The starting design was a 125-residue nanobody against a bacterial polymerase beta nucleotidyltransferase domain-containing protein.

Target sequence: MKYGLPINTLVKIQNVFAQHPEVEQVLLYGSRAKGNYKPGSDIDLTILGSDANEQLLSLLLTQLDDLNTPYLMDVSLYSQIDSVDLKKHIDNYGQVFYSRSLK

Starting nanobody: QVQLQESGGGTVQPGGSLKLSCSAAPEIFSDNNALGWFRQAPGQEREFVAGIKLATNRAYYADSVKGRFTISRDNAMNAVYLQMNSVKAEDTAVYYCAALTDFSLSRREEDYDYWGQGTQVTVSS

All structures and changes in binding here were computed, not measured. Numbering is sequential along each chain and follows no antibody scheme.

The nanobody sat on the target mainly through two loops. In CDR2, Lys53 formed salt bridges with the target's acidic cluster of Asp42, Asp44 and Asp74, while Arg58 and Tyr60 also reached Asp74. In CDR3, Phe103 rested against the target's helical Leu86 and His89, and Leu105 lay on target Leu72 while pairing backbones with Asp42. The binder's Asp102 and Asp113 met target Lys34 and Lys38, respectively. Each trial edited the best design so far, called the parent.

## Trial 1: S106Y

The predicted affinity of the S106Y variant, set against the parent, came out far behind. Ser106 in CDR3 had hydrogen-bonded to the backbone of target Gly40. The tyrosine could not be placed reliably, so crowding against this target loop is only a plausible explanation.

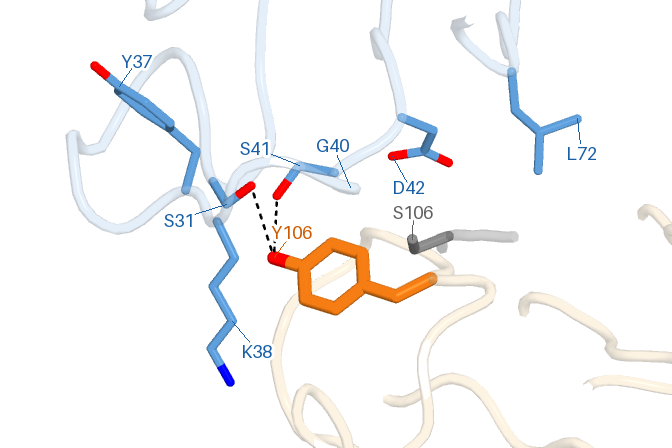
S106Y near target Lys38, Gly40 and Ser41, with the old side chain gray, the new one orange and target residues blue. In every panel, a dashed line is a polar contact in that particular model; some don't hold up in repeat predictions, and the text doesn't count them.

## Trial 2: L105R

Against the parent, L105R likely lost on binding. Arginine kept this CDR3 position's backbone bonds to target Asp42, adding a salt bridge there and a hydrogen bond to the Met73 backbone. However, it left target Leu72, suggesting that the polar gains did not repay the lost hydrophobic contact.

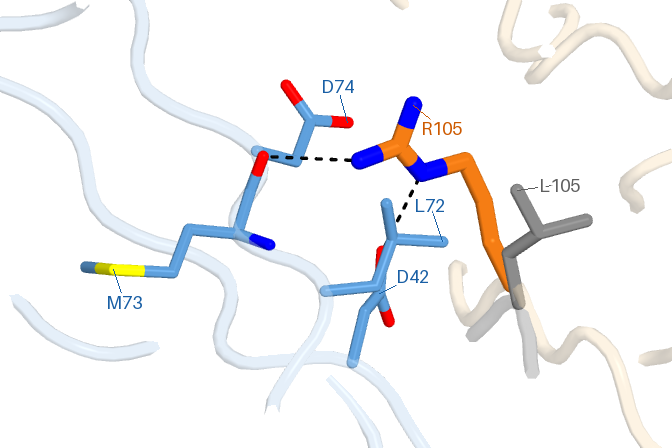
L105R beside target Asp42, Leu72, Met73 and Asp74.

## Trial 3: Y60W

Computationally, the binder carrying Y60W bound favorably compared with the parent. Tyr60 in CDR2 had touched and hydrogen-bonded to target Asp74. Tryptophan traded that bond for one to the target's Met73 backbone and lay across both Leu72 and Asp74. Its broader ring probably covered this surface better, and the edit was carried forward.

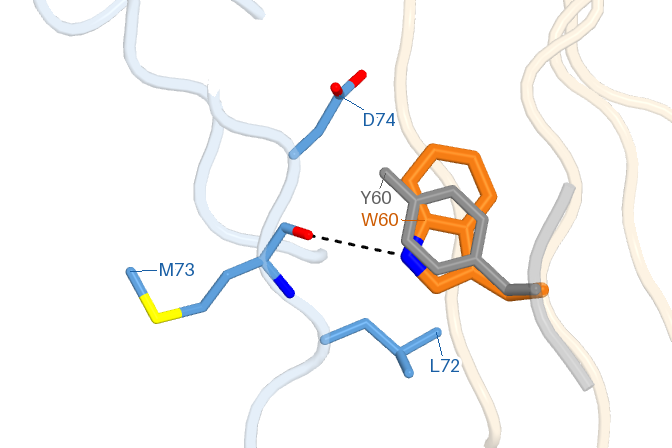
Y60W beside target Leu72, Met73 and Asp74.

## Trial 4: S104H

The S104H variant's modelled affinity was lower than the parent's. Ser104 in CDR3 had hydrogen-bonded to target Ser31. Histidine instead pressed against target Ser31, Tyr37 and Lys38 and bonded to Ser41, while binder Asp102 lost its hold on Ser31. The larger ring may have disturbed the loop's seating.

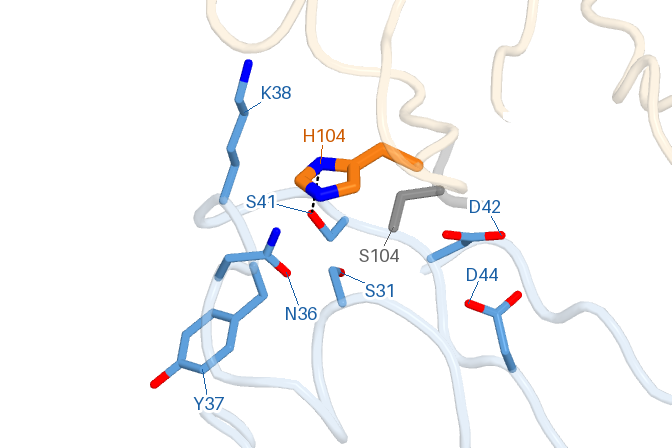
S104H among target Ser31, Tyr37, Lys38 and Ser41.

## Trial 5: L105N

Predicted affinity after L105N was sharply reduced. Asparagine preserved the backbone bonds to target Asp42 but leaned on that residue instead of Leu72, and binder Asp102 and Ser104 lost contacts with target Ser31. A short polar amide seemed a poor substitute for leucine's nonpolar surface.

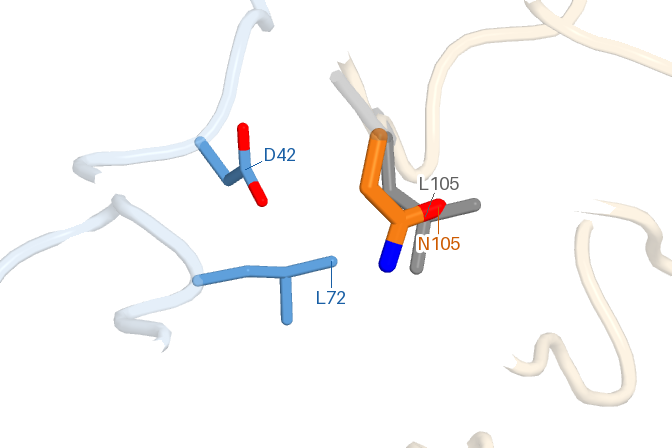
L105N beside target Asp42 and Leu72.

## Trial 6: L105I

With L105I, the binder was expected to grip the target worse than the parent did. Isoleucine retained the bonds to target Asp42 and the contact with Leu72, and also rested against Asp42. These contacts do not explain the drop, though branching nearer the backbone may have fitted less comfortably.

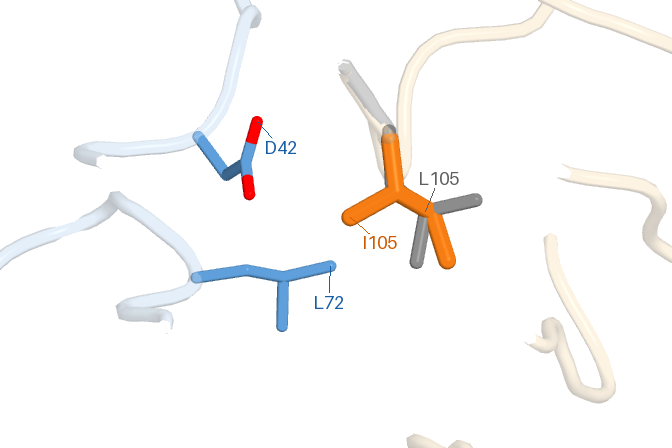
L105I beside target Asp42 and Leu72.

## Trial 7: D31E+L105Q+D111S

The computed affinity of D31E+L105Q+D111S came out far behind the parent's. Glu31 in CDR1 gained a hydrogen bond to target Ser83 but stayed near the like-charged Asp85. In CDR3, Gln105 gave up target Leu72, and Ser111 lost the bond to the target's Gly40 backbone. The result echoed the earlier polar replacements at 105, although no single edit can be blamed.

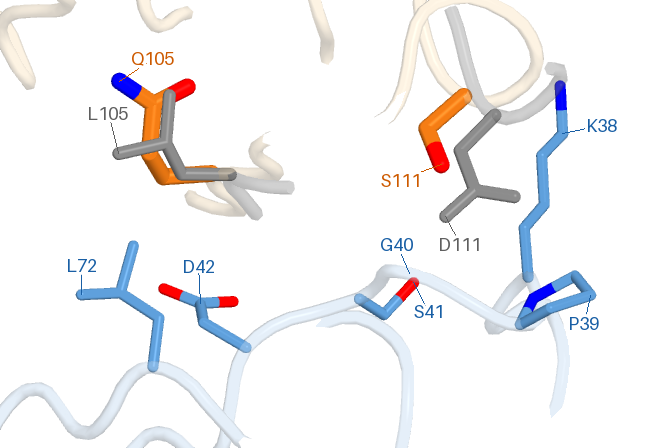
L105Q+D111S near target Lys38, Gly40, Asp42 and Leu72.

## Trial 8: T56R+L105F+E109R

Against the parent, T56R+L105F+E109R was predicted to win on binding. Thr56 in CDR2 had only grazed target Leu86, whereas arginine formed a salt bridge with Asp74 and lay against Ser76 and Leu86. Binder Phe105 kept the contact with target Leu72 and the backbone pairing with Asp42. Position 109 in CDR3 had no lasting contact before or after.

Extra positive charge beside the acidic cluster is an attractive explanation, but the edits were not tested separately. All three were carried forward.

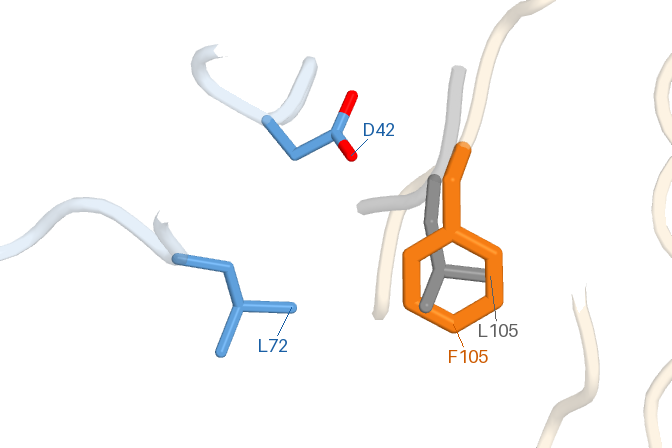
L105F beside target Asp42 and Leu72.

## Trial 9: R56T+S104R+F105M

Computationally, the binder carrying R56T+S104R+F105M bound very unfavorably compared with the parent. Thr56 offered target Asp74 a hydrogen bond in place of a salt bridge, Arg104 put positive charge near target Lys38, and Met105 still touched target Leu72 but lost the backbone pairing with Asp42. The salt bridges from binder Lys53 to Asp42 and from binder Arg58 to Asp74 also disappeared. Repulsion and a loosened hold on the acidic cluster could both have contributed.

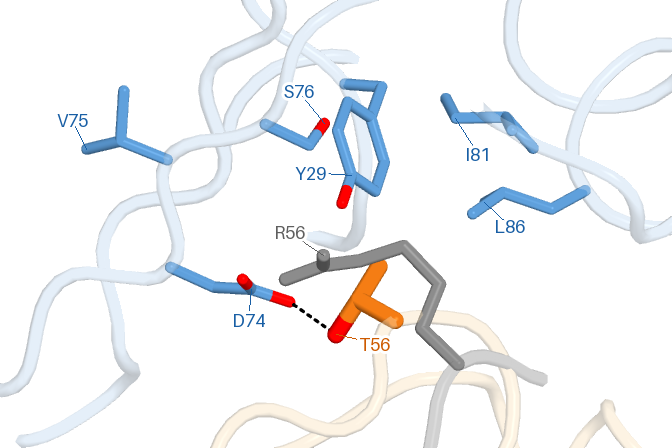
R56T near target Asp74, Ser76 and Leu86.

## Trial 10: R56T+F105L+R108D

The R56T+F105L+R108D variant's affinity appeared lower than the parent's in the predictions. Restoring Thr56 removed a salt bridge to target Asp74, while Leu105 still reached target Leu72. Arg108 in CDR3 had rested on target Pro39 and Gly40, but the shorter aspartate only brushed Gly40. Losing either arginine might have mattered, and the three effects cannot be separated.

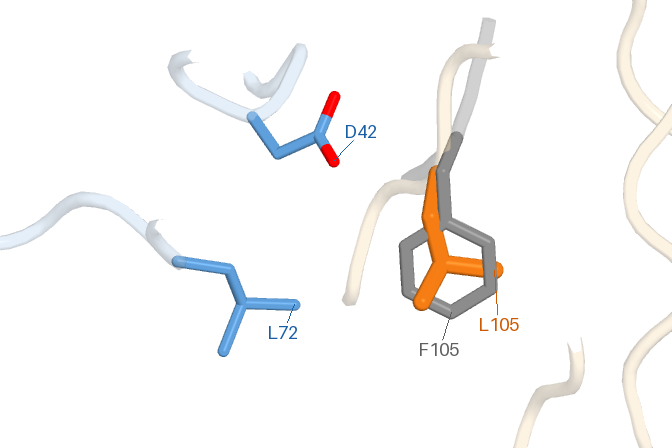
F105L beside target Asp42 and Leu72.

## Trial 11: D31W+R58F+D111Y

Modelled affinity after D31W+R58F+D111Y was greatly reduced. Binder Trp31 exchanged a hydrogen bond to target Ser83 for contact with Asp85, Leu86 and His89, while binder Phe103 lost Leu86. Phe58 gave up the salt bridge to target Asp74, and Tyr111 the bond to the target's Gly40 backbone. Each new ring found something to lean on, but together they may have displaced more useful interactions.

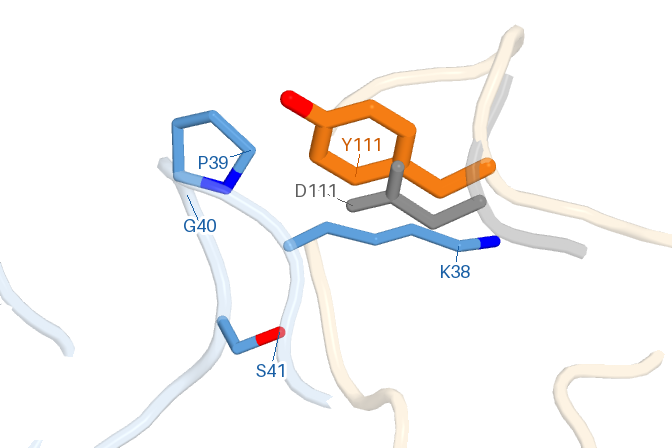
D111Y beside target Lys38, Pro39, Gly40 and Ser41.

## Trial 12: S106H

With S106H, the binder's predicted grip was weaker than the parent's. Histidine kept the bond to target Gly40 and added contacts with Lys38 and Ser41. Meanwhile, binder Arg108 and Asp111 lost contacts with Gly40, and binder Asp113 lost its salt bridge to Lys38. Taken with S106Y, this suggested little room for a ring here.

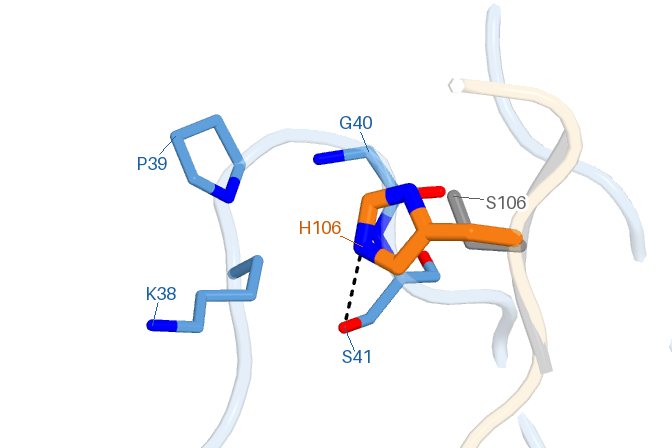
S106H beside target Lys38, Gly40 and Ser41.

## Trial 13: D102E

The computed affinity of the D102E variant came out about even with the parent's. Glutamate kept this CDR3 position's salt bridge to target Lys34 and hydrogen bond to Asn36, so the acidic group probably mattered more than its reach. The parent retained Asp102.

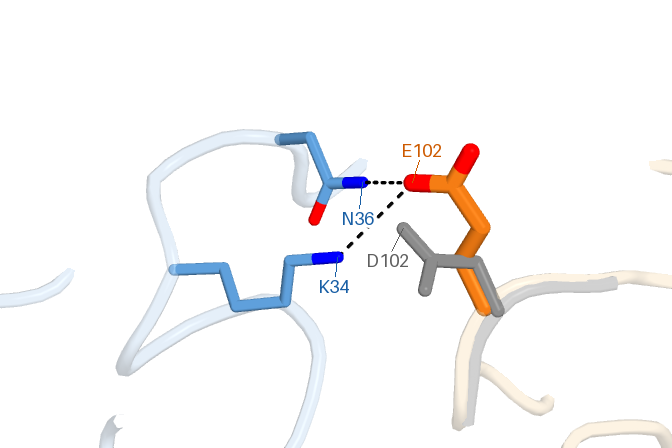
D102E beside target Lys34 and Asn36.

## Trial 14: F105W

Against the parent, F105W was predicted to lose on binding. Tryptophan maintained the backbone pairing with target Asp42 but settled against that residue and left Leu72. The larger ring apparently could not sit where phenylalanine had.

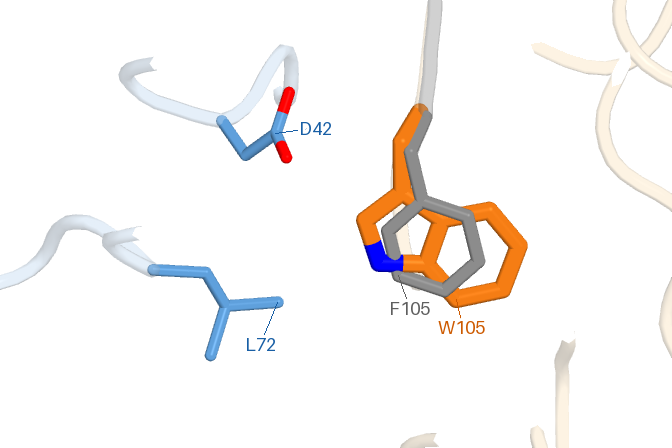
F105W beside target Asp42 and Leu72.

## Trial 15: R58Y

Computationally, the R58Y binder bound unfavorably compared with the parent. Tyrosine replaced this CDR2 residue's salt bridge to target Asp74 with a ring contact there and a hydrogen bond to the Met73 backbone. From this trial alone, either the missing charge or the rigid ring could have been responsible.

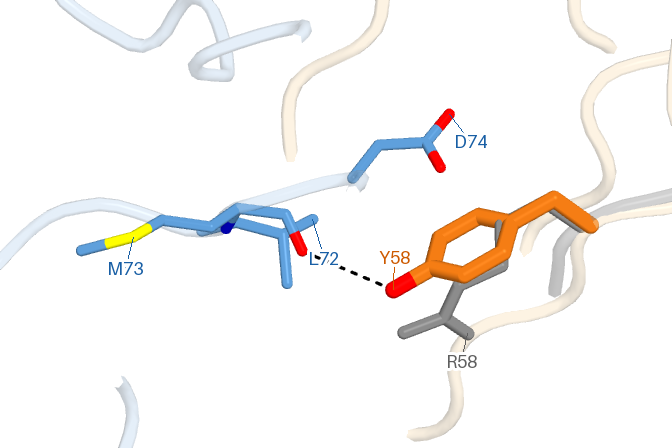
R58Y beside target Leu72, Met73 and Asp74.

## Trial 16: R58Q

The R58Q variant's expected affinity was about the same as the parent's. Glutamine also lost the salt bridge and scarcely reached target Asp74. That bridge therefore seemed dispensable, making the ring the likelier problem in R58Y. The parent kept Arg58.

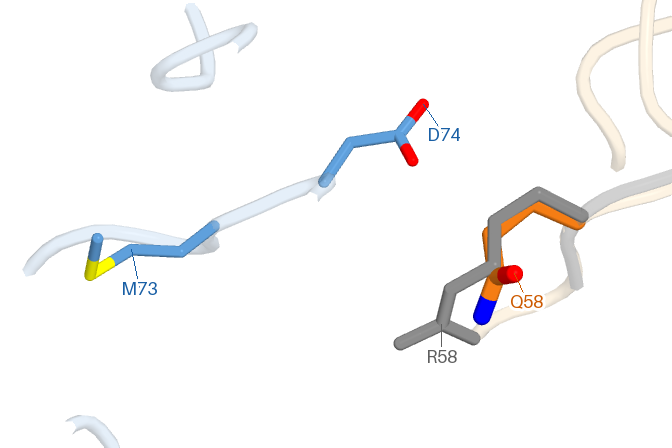
R58Q near target Met73 and Asp74.

## Trial 17: N33Y

Predicted affinity after N33Y improved on the parent's. Neither residue at this CDR1 position made a persistent target contact, but binder Asp102 regained contact with target Ser31, and binder Ser104 recovered its hydrogen bonds to it. Tyrosine may have supported CDR3 indirectly, though the contacts do not establish how. The edit was carried forward.

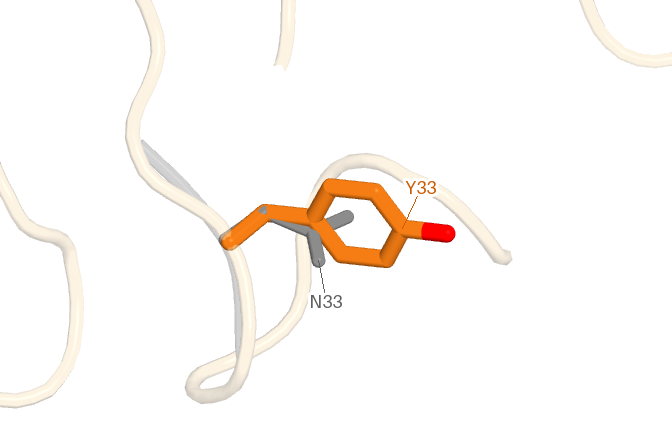
N33Y, with no target residue close enough to be drawn.

## Trial 18: K53S

With K53S, the binder was predicted to grip the target far worse than the parent did. Lys53 in CDR2 had bridged target Asp42, Asp44 and Asp74, whereas serine made no lasting contact. Short and neutral, it presumably left that concentrated negative charge poorly compensated. Lys53 stayed.

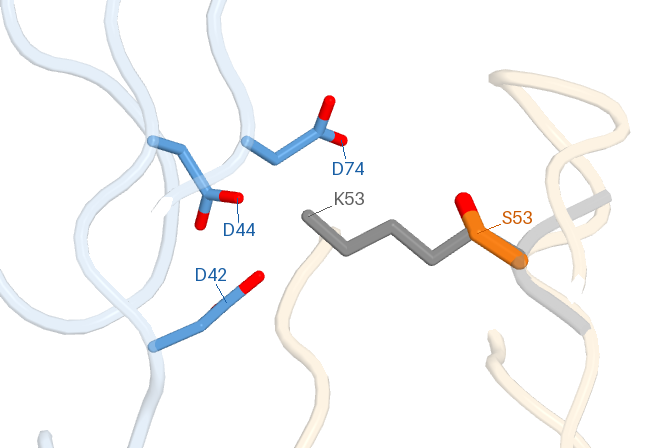
K53S near target Asp42, Asp44 and Asp74.

## The final design and what the target favors

The best design came from trial 17 and carried N33Y+T56R+Y60W+L105F+E109R. Its predicted binding was far better than the starting design's, with a confidently modelled interface.

Final nanobody: QVQLQESGGGTVQPGGSLKLSCSAAPEIFSDNYALGWFRQAPGQEREFVAGIKLARNRAWYADSVKGRFTISRDNAMNAVYLQMNSVKAEDTAVYYCAALTDFSFSRRREDYDYWGQGTQVTVSS

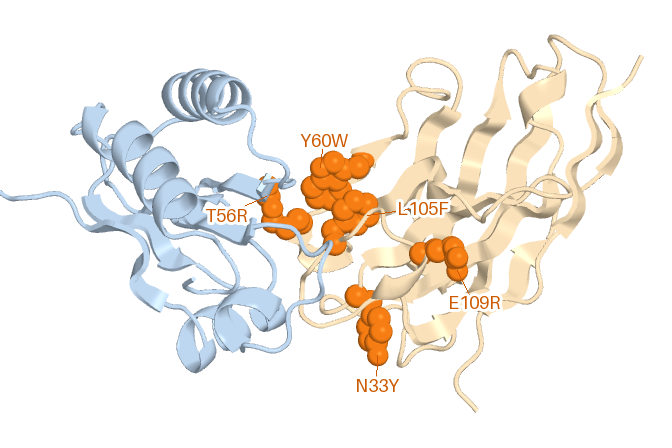
The final complex, with the target pale blue, the binder pale orange and side chains that differ from the start as orange spheres.

In CDR2, the predictions favored positive charge facing the target's acidic cluster, most clearly at Lys53. Arg56 fitted that pattern but was only tested alongside other edits. Position 60 preferred tryptophan to tyrosine, while position 58 accepted flexible arginine or glutamine better than tyrosine. In CDR1, Tyr33 helped without steady contact of its own.

In CDR3, the favored designs had leucine or phenylalanine at 105, lying on target Leu72 with the backbone paired to Asp42. They kept small serines at 104 and 106, an acid at 102 facing target Lys34, and Phe103 against the target's Leu86 and His89. Binder Arg108, Asp111 and Asp113 held the target loop from Lys38 to Gly40, although their individual contributions, like that of Phe103, were not isolated.

The predictions argued against removing the charge at 53, putting bulky residues at 104 or 106, and using polar, beta-branched or oversized side chains at 105. New contacts were often a poor trade when neighboring residues lost theirs.